# Fitting a minibinder to ribosomal protein S23

How do you grip a mostly helical surface where greasy and aromatic side chains lie among charged ones? Covering the first kind can bury the second, and a charge taken out of water usually needs a partner. That is the problem facing a 70-residue minibinder on 30S ribosomal protein S23 from Bacteroidota.

Target: MAKINRFEELDVWQLARQVSDDIYWLTQKGTFSKDFELKNQINWASGSIMDNIAEGFRRANRAEFILFLGYSSGSGTEVKSQLYRALDRHHVTLDCFNELYARTDRIGNMLFWLIQSLKKSPVRGLRYKVDEPEIAYLVEDFPDLAP

Starting binder: MSKLTPREEAEYHAEDPRGFLDSLEERIGDSRRLRRLAEDVRLVIEAGSSPEIIKEALAHLLARYRREQQ

The two are predicted to dock like this:
């Protein structure tokens, strides 16, 4: 039984932080460091994933938390698209692309299920899960979140 | 003949955010992603969020809609 009192405790935030850090250092090297427009875009988008999670967590109500998680999901999609551009421009190896793409895709899946959990929290605390992740959150895991 | 940015258009409709959302939902049509975002914005309006949050959400929705039209 894990209560989530701080956004740093969210697995999705921790993974987004790792991706943002890795993207930052990746864009400081080689031909990527000279593609100023793309490097600025992907650093902005990847940072926005973790920042919107944190911002939504601090909101007083469920609807606002969900809204900001949706912003994070959109930013994650942008990062995936930008990784293709980095691959096509030969800024990153295929192995690097695959690894970052996979983590960014996992963040998107975690965001999707967190949003669904926040929307579908039953009065009885039971949920119906068909295609669910290993970790599912309940509304009661967020003690400061208003309905 | 001026074209408002999404933020300017959201500000123009600030006194009737629900009406503005209704109009956006009609323009969105059947896009699942945009309809899901519109649903989230409606919940924020119904929750009584601040005018600033509501305007930002509506501007974001309109910006996403325009991007999908390109």
């Amino acid at each position: 039984m894990a209560k989530i009192n701080r956004f740093e405790e969210l697995d999705v935030w921790q993974l987004a932080r790792q991706v943002s850090d890795d993207i930052y250092w990746l864009t400081q090297k080689g031909t990527f460091s000279k593609d100023f427009e793309l490097k600025n875009q992907i650093n902005w988008a990847s940072g926005s994933i973790m920042d919107n999670i944190a911002e939504g967590f601090r909101r007083a109500n469920r609807a606002e938390f969900i809204l900001f998680l949706g912003y994070s999901s959109g930013s994650g999609t942008e990062v995936k698209s930008q990784l293709y551009r980095a691959l096509d421009r030969h800024h990153v190896t295929l192995d690097c692309f695959n690894e970052l793409y996979a983590r960014t895709d996992r963040i998107g899946n975690m965001l999707f299920w967190l949003i669904q959990s926040l929307k579908k929290s039953p009065v009885r605390g039971l949920r119906y899960k068909v295609d669910e992740p290993e970790i599912a959150y309940l509304v009661e895991d967020f003690p400061d979140l208003a309905p | 003949m001026s074209k408002l940015t999404p933020r300017e258009e959201a500000e123009y409709h600030a006194e009737d955010p629900r009406g503005f959302l209704d109009s956006l939902e009609e323009r969105i049509g059947d896009s699942r992603r945009l309809r899901r975002l519109a649903e989230d914005v409606r919940l924020v309006i119904e929750a009584g969020s601040s005018p600033e949050i509501i305007k930002e959400a509506l501007a974001h929705l309109l910006a996403r809609y325009r991007r999908e039209q390109q």

All structures and outcomes here are computed predictions, untested by experiment. Each candidate is made from, and compared with, the incumbent: the best design so far.

## A47H and I53E

What do histidine in helix 3 and glutamate in helix 4 bring?

Prediction: Computed binding goes down, with no reliable placement on the target. Binder I53 had rested against target R59 and F68, and a carboxylate probably suits that aromatic ring poorly.

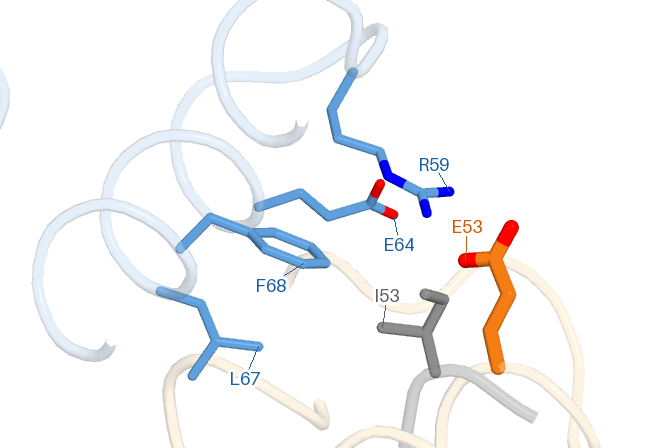
I53E overlaid on the earlier pose (old side chain gray, new orange), with target R59, E64, L67 and F68 in blue. Throughout, dashed lines are the polar contacts of just the one model drawn; only those that persist from model to model count as bonds in the text.

## E39Q and L43V

How do two conservative changes in helix 3 fare?

Prediction: The modelled interaction gets far weaker, and the pose is uncertain. Binder E39 only grazed target K119, and L43 target A63, so the contacts hardly explain the drop.

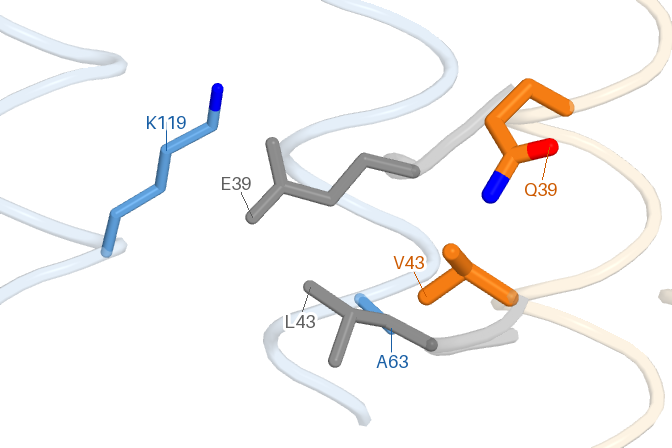
L43V and E39Q with target A63 and K119.

## I53L and R64L

What if helix 4 gains two leucines?

Prediction: This candidate comes out ahead and becomes the incumbent. Binder position 53 trades target R59 for E64 while keeping F68, and position 64 gives up a faint contact with target E78. Binder D40 also gains target L67. Leucine, branching farther from the backbone, may fit better at 53.

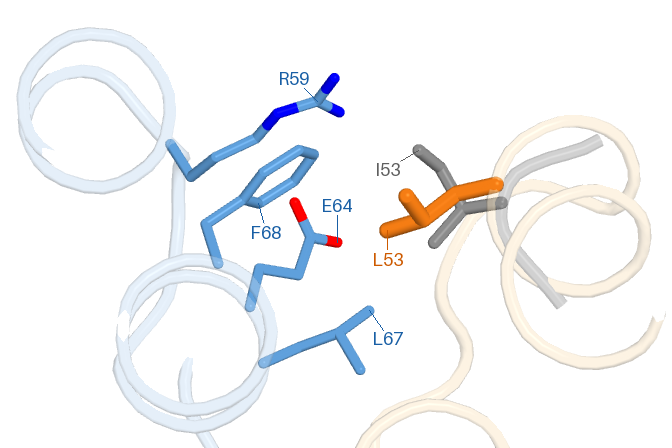
I53L with target R59, E64, L67 and F68.

## D40W, S49H and E56A

What comes of adding two rings and an alanine?

Prediction: The candidate falls far behind, with no dependable pose. Binder D40 had a salt bridge to target K119, and loop residue S49 a hydrogen bond to target E64. Bulky replacements may disrupt both sites.

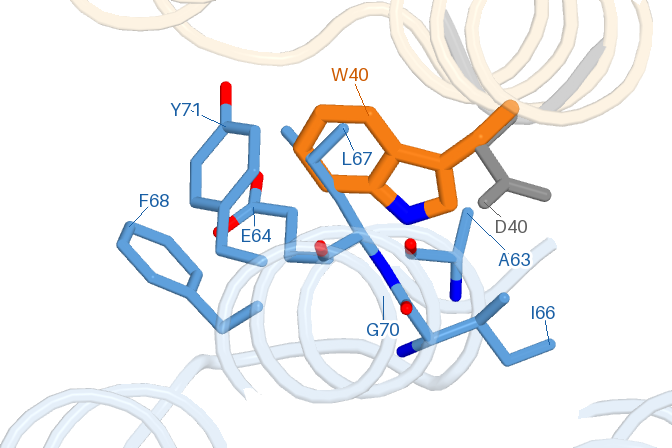
D40W overlaid on the earlier pose, with target residues including I66, L67 and Y71.

## A47S and L53I

How about serine at 47, with isoleucine back at 53?

Prediction: It underperforms in silico. Binder S47 gains a hydrogen bond to target N61, but I53 leaves target F68 for R59, again suggesting that leucine fits better.

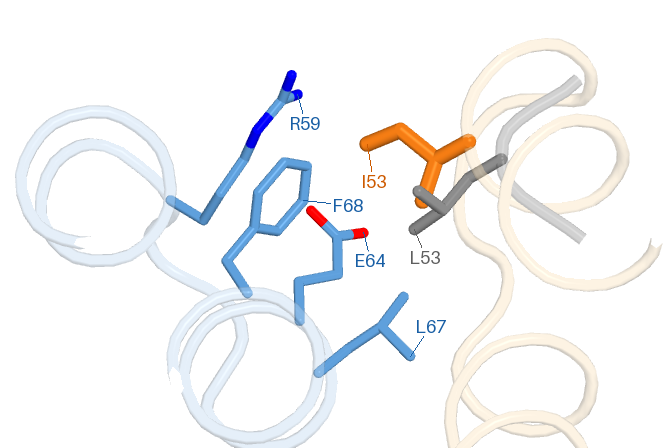
L53I with target R59, E64, L67 and F68.

## R36A and E56M

What if two charged residues turn nonpolar?

Prediction: This is expected to be a weaker binder. Binder position 36 loses its fleeting contact with target K119, while 56 brushes target F68 instead of Y71. Such marginal contacts leave the cause unclear.

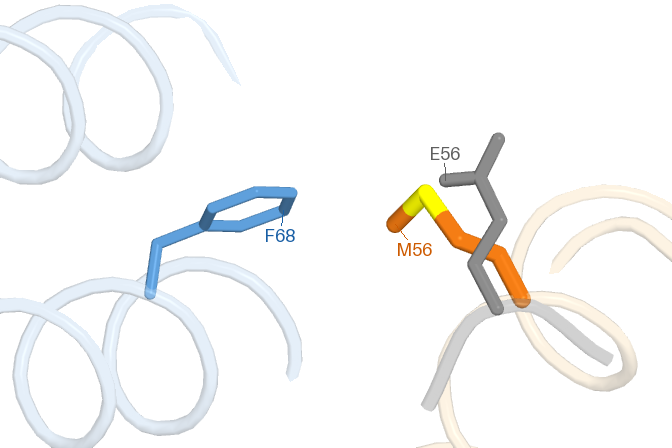
E56M with target F68.

## L37F and D40I

What do phenylalanine and isoleucine do in helix 3?

Prediction: Computed binding goes up, and both changes are kept. Binder F37 extends from target Y71 to L67 and G70, where the missing side chain plausibly leaves room for a ring. Binder I40 keeps target L67 and exchanges the K119 salt bridge for contact with I66. Nearby, binder L43 gains target K119 and V44 loses target E64. Broader nonpolar coverage seems to outweigh the lost charge pair.

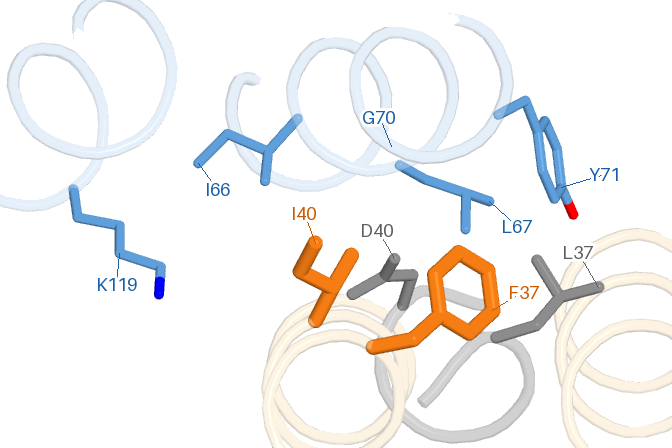
D40I and L37F with target I66, L67, G70, Y71 and K119.

## R33E and L53H

What follows a charge reversal at 33 and histidine at 53?

Prediction: The modelled interaction gets much weaker, leaving no clear pose. Binder R33 only skimmed target G74 and T77, whereas L53 nestled against target E64, L67 and F68, making polar histidine the likelier cause.

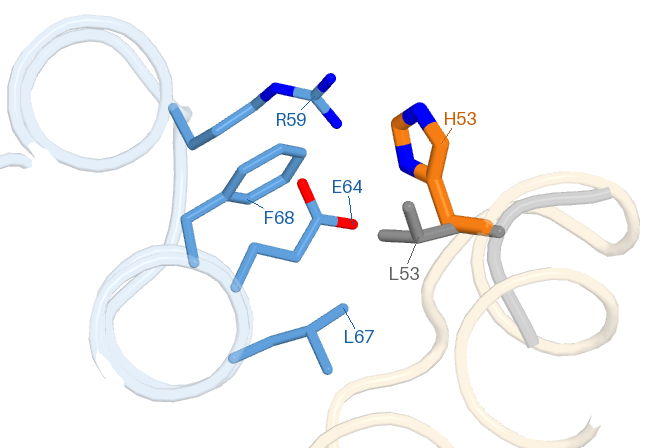
L53H with target R59, E64, L67 and F68.

## E9Y and A47E

Does tyrosine in helix 1, with glutamate at 47, matter?

Prediction: Computed binding stays about level, and the incumbent stands. Binder position 9 has no lasting target contact either way. Where binder A47 grazed target N61 and A63, E47 forms salt bridges with target R62 and R124, yet the pair brings no net gain.

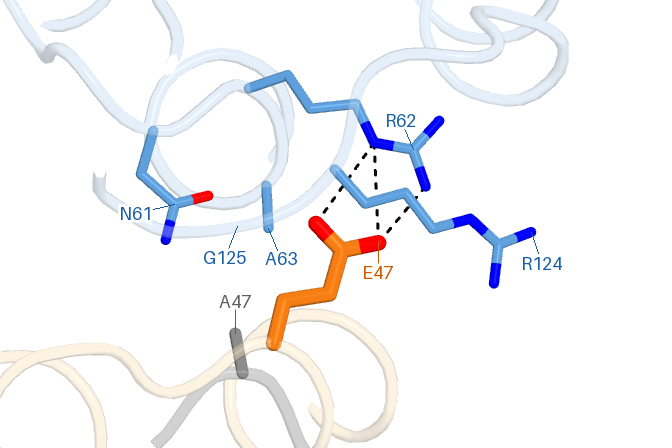
A47E with target N61, R62, A63, R124 and G125.

## E15D, A47E and E56D

And the same glutamate alongside two shortened acids?

Prediction: This candidate outperforms in silico and becomes the incumbent. Binder E47 again pairs with target R62 and R124, a natural charge match, and binder L43 moves from target K119 to A63. Binder D15, in a loop, stays off the interface, and 56 still just brushes target Y71. The contacts do not explain why this combination does better than the previous one.

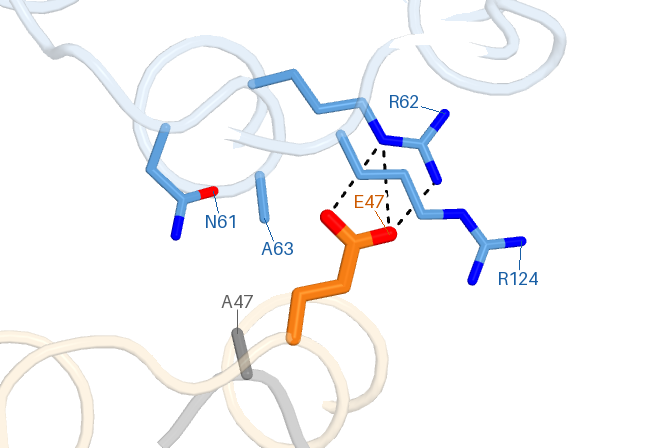
A47E with target N61, R62, A63 and R124.

## R36N, F37R and I40L

How does helix 3 take asparagine, arginine and leucine together?

Prediction: Computed binding drops sharply, and the placement is unreliable. Binder R36 was peripheral, but F37 and I40 covered target I66, L67, G70 and Y71. Arginine's charge on that greasy patch is a plausible cause.

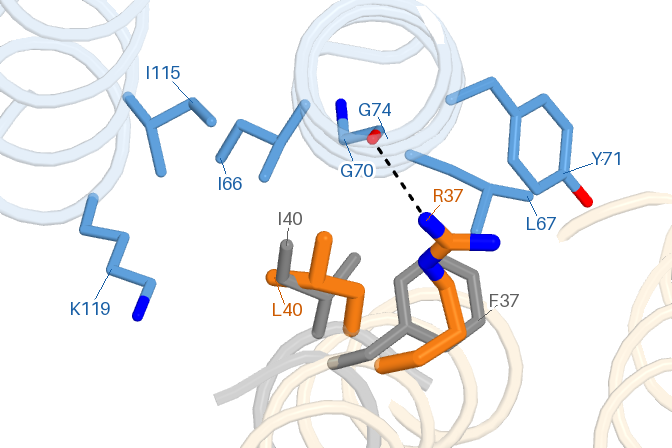
I40L and F37R with target residues including I66, L67, G70 and Y71.

## I40D and E47A

What if two positions revert to their starting residues?

Prediction: The candidate comes out behind. Binder D40 recovers its salt bridge to target K119 but loses L67, and A47 cannot pair with target R62 or R124. Binder F37 and L43 also slip off target G70 and A63, respectively. The restored bridge apparently cannot cover these losses.

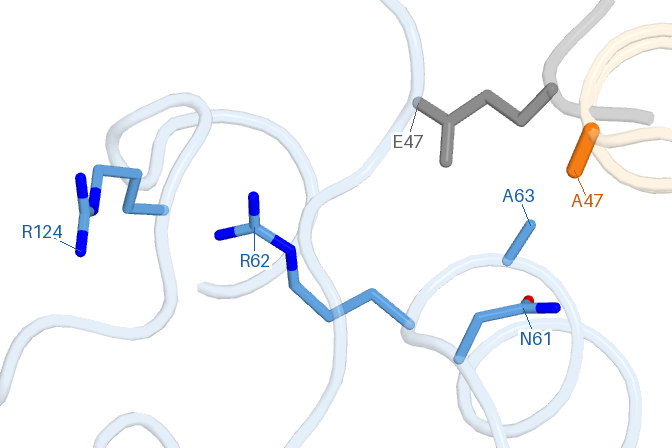
E47A with target N61, R62, A63 and R124.

## E47G, L53T and H60R

What about glycine in helix 3, with threonine and arginine in helix 4?

Prediction: This is expected to be a much weaker binder. The pose shifts, binder G47 loses the salt bridges, and the smaller T53 lets go of target F68, although binder R60 still meets target Y71. Binder F37 and L43 lose target L67 and A63, respectively, suggesting widespread loosening.

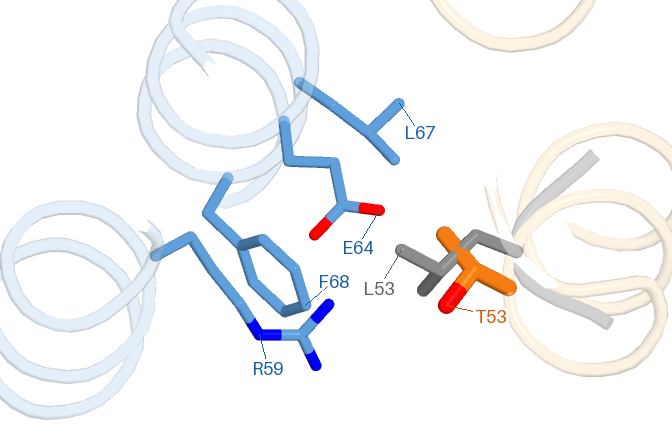
L53T with target R59, E64, L67 and F68.

## I40R and L43Y

How do larger side chains fare at 40 and 43?

Prediction: The candidate underperforms badly in silico, without a trustworthy pose. Binder I40 lay on target I66 and L67, and L43 on target A63. Added charge and bulk may both be hard to accommodate there.

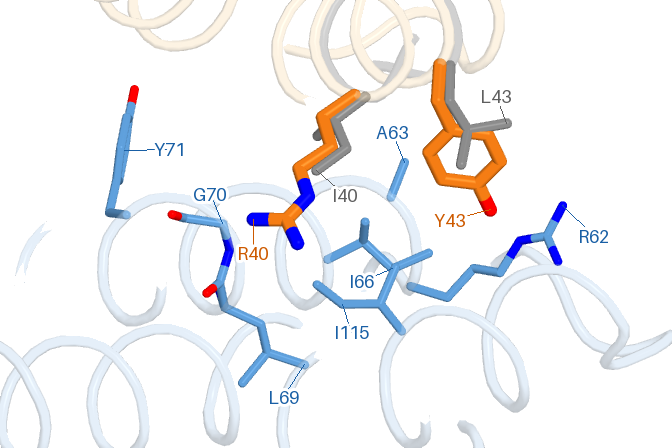
I40R and L43Y overlaid on the earlier pose, with target residues including A63, I66 and I115.

## L53R and H60R

What do two arginines do in helix 4?

Prediction: The modelled interaction gets far weaker, and no convincing pose emerges. Binder L53 had leaned on target E64 and F68, and H60 on target Y71. Arginine might pair with that glutamate, but probably at the expense of packing.

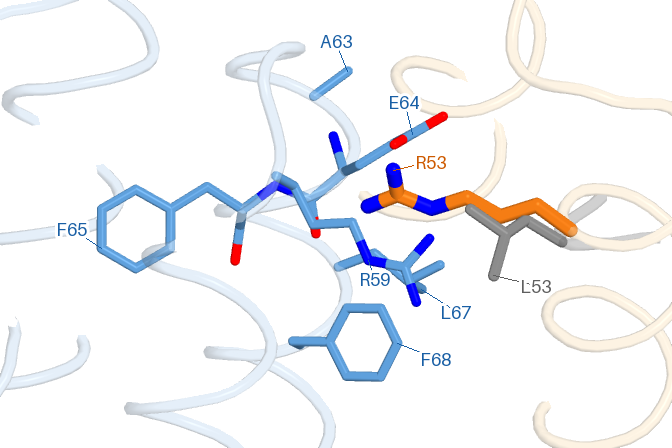
L53R overlaid on the earlier pose, with target residues including R59, E64 and F68.

## R33L, V44L and L53F

What if all three replacements are hydrophobic?

Prediction: Computed binding falls steeply, with the pose unresolved. Binder R33 was marginal, but V44 sat against target A63 and L67, and L53 against target E64 and F68. Larger side chains may crowd either site.

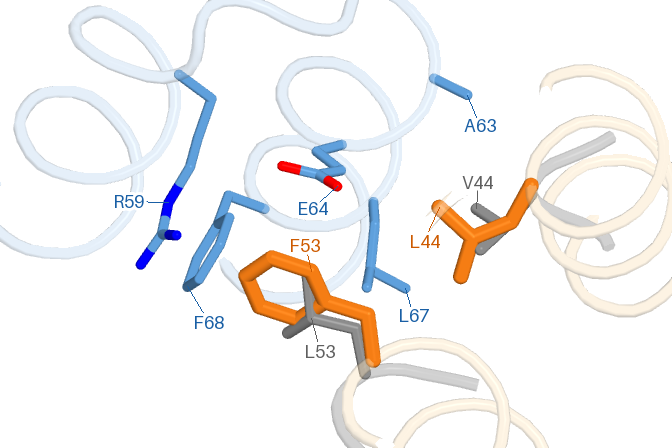
L53F and V44L with target R59, A63, E64, L67 and F68.

## R36F and E47Q

How does a ring at 36 combine with an amide at 47?

Prediction: It is roughly a tie in silico, so the incumbent stays. Binder F36 settles onto target F112 and I115, where arginine only grazed F112 and D144. Binder Q47 rests on target N61 and A63 but loses the salt bridges. The effects may cancel.

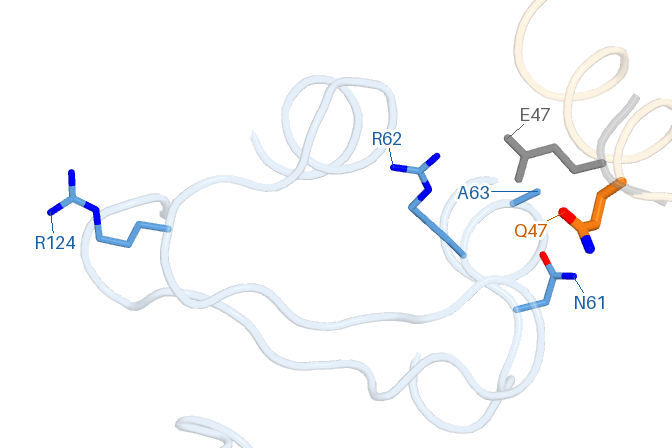
E47Q with target N61, R62, A63 and R124.

## What this target wants

The best design carries E15D, L37F, D40I, A47E, I53L, E56D and R64L. It is expected to be a far stronger binder than the start, with a confidently modelled interface.

Final binder: MSKLTPREEAEYHADDPRGFLDSLEERIGDSRRLRRFAEIVRLVIEEGSSPELIKDALAHLLALYRREQQ

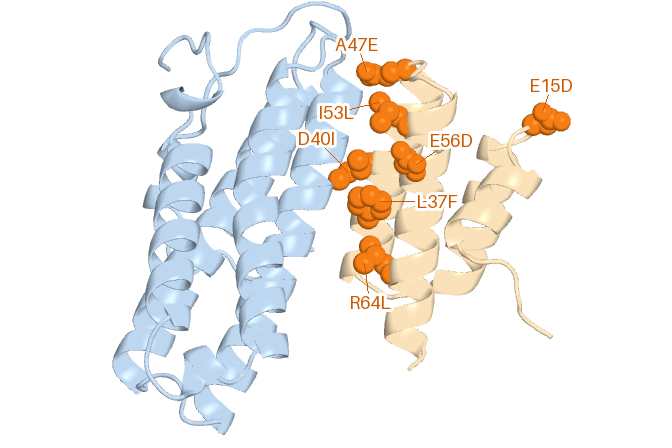
The final complex, with target pale blue, binder pale orange and changed side chains as orange spheres.

The predictions favor a nonpolar center on binder helices 3 and 4. That means an aromatic ring at 37 over target L67, G70 and Y71, isoleucine at 40 against target I66 and L67, and leucine at 53 beside target F68. Binder L43 and the compact V44 and A57 fill in around target A63 and L67, while binder H60 meets target Y71.

Around that center, they favor matched polar partners: binder E47 with target R62 and R124, E39 with target K119, S49 with target E64, R67 with target E78, and R32 with the backbone of target P147. New salt bridges or hydrogen bonds do not guarantee a gain, however.

The predictions disfavor candidates with charge at binder 37 or 40, polar residues at 53, or extra bulk at 40, 43, 44 or 53. Because the changes came in groups, each of these preferences remains an inference.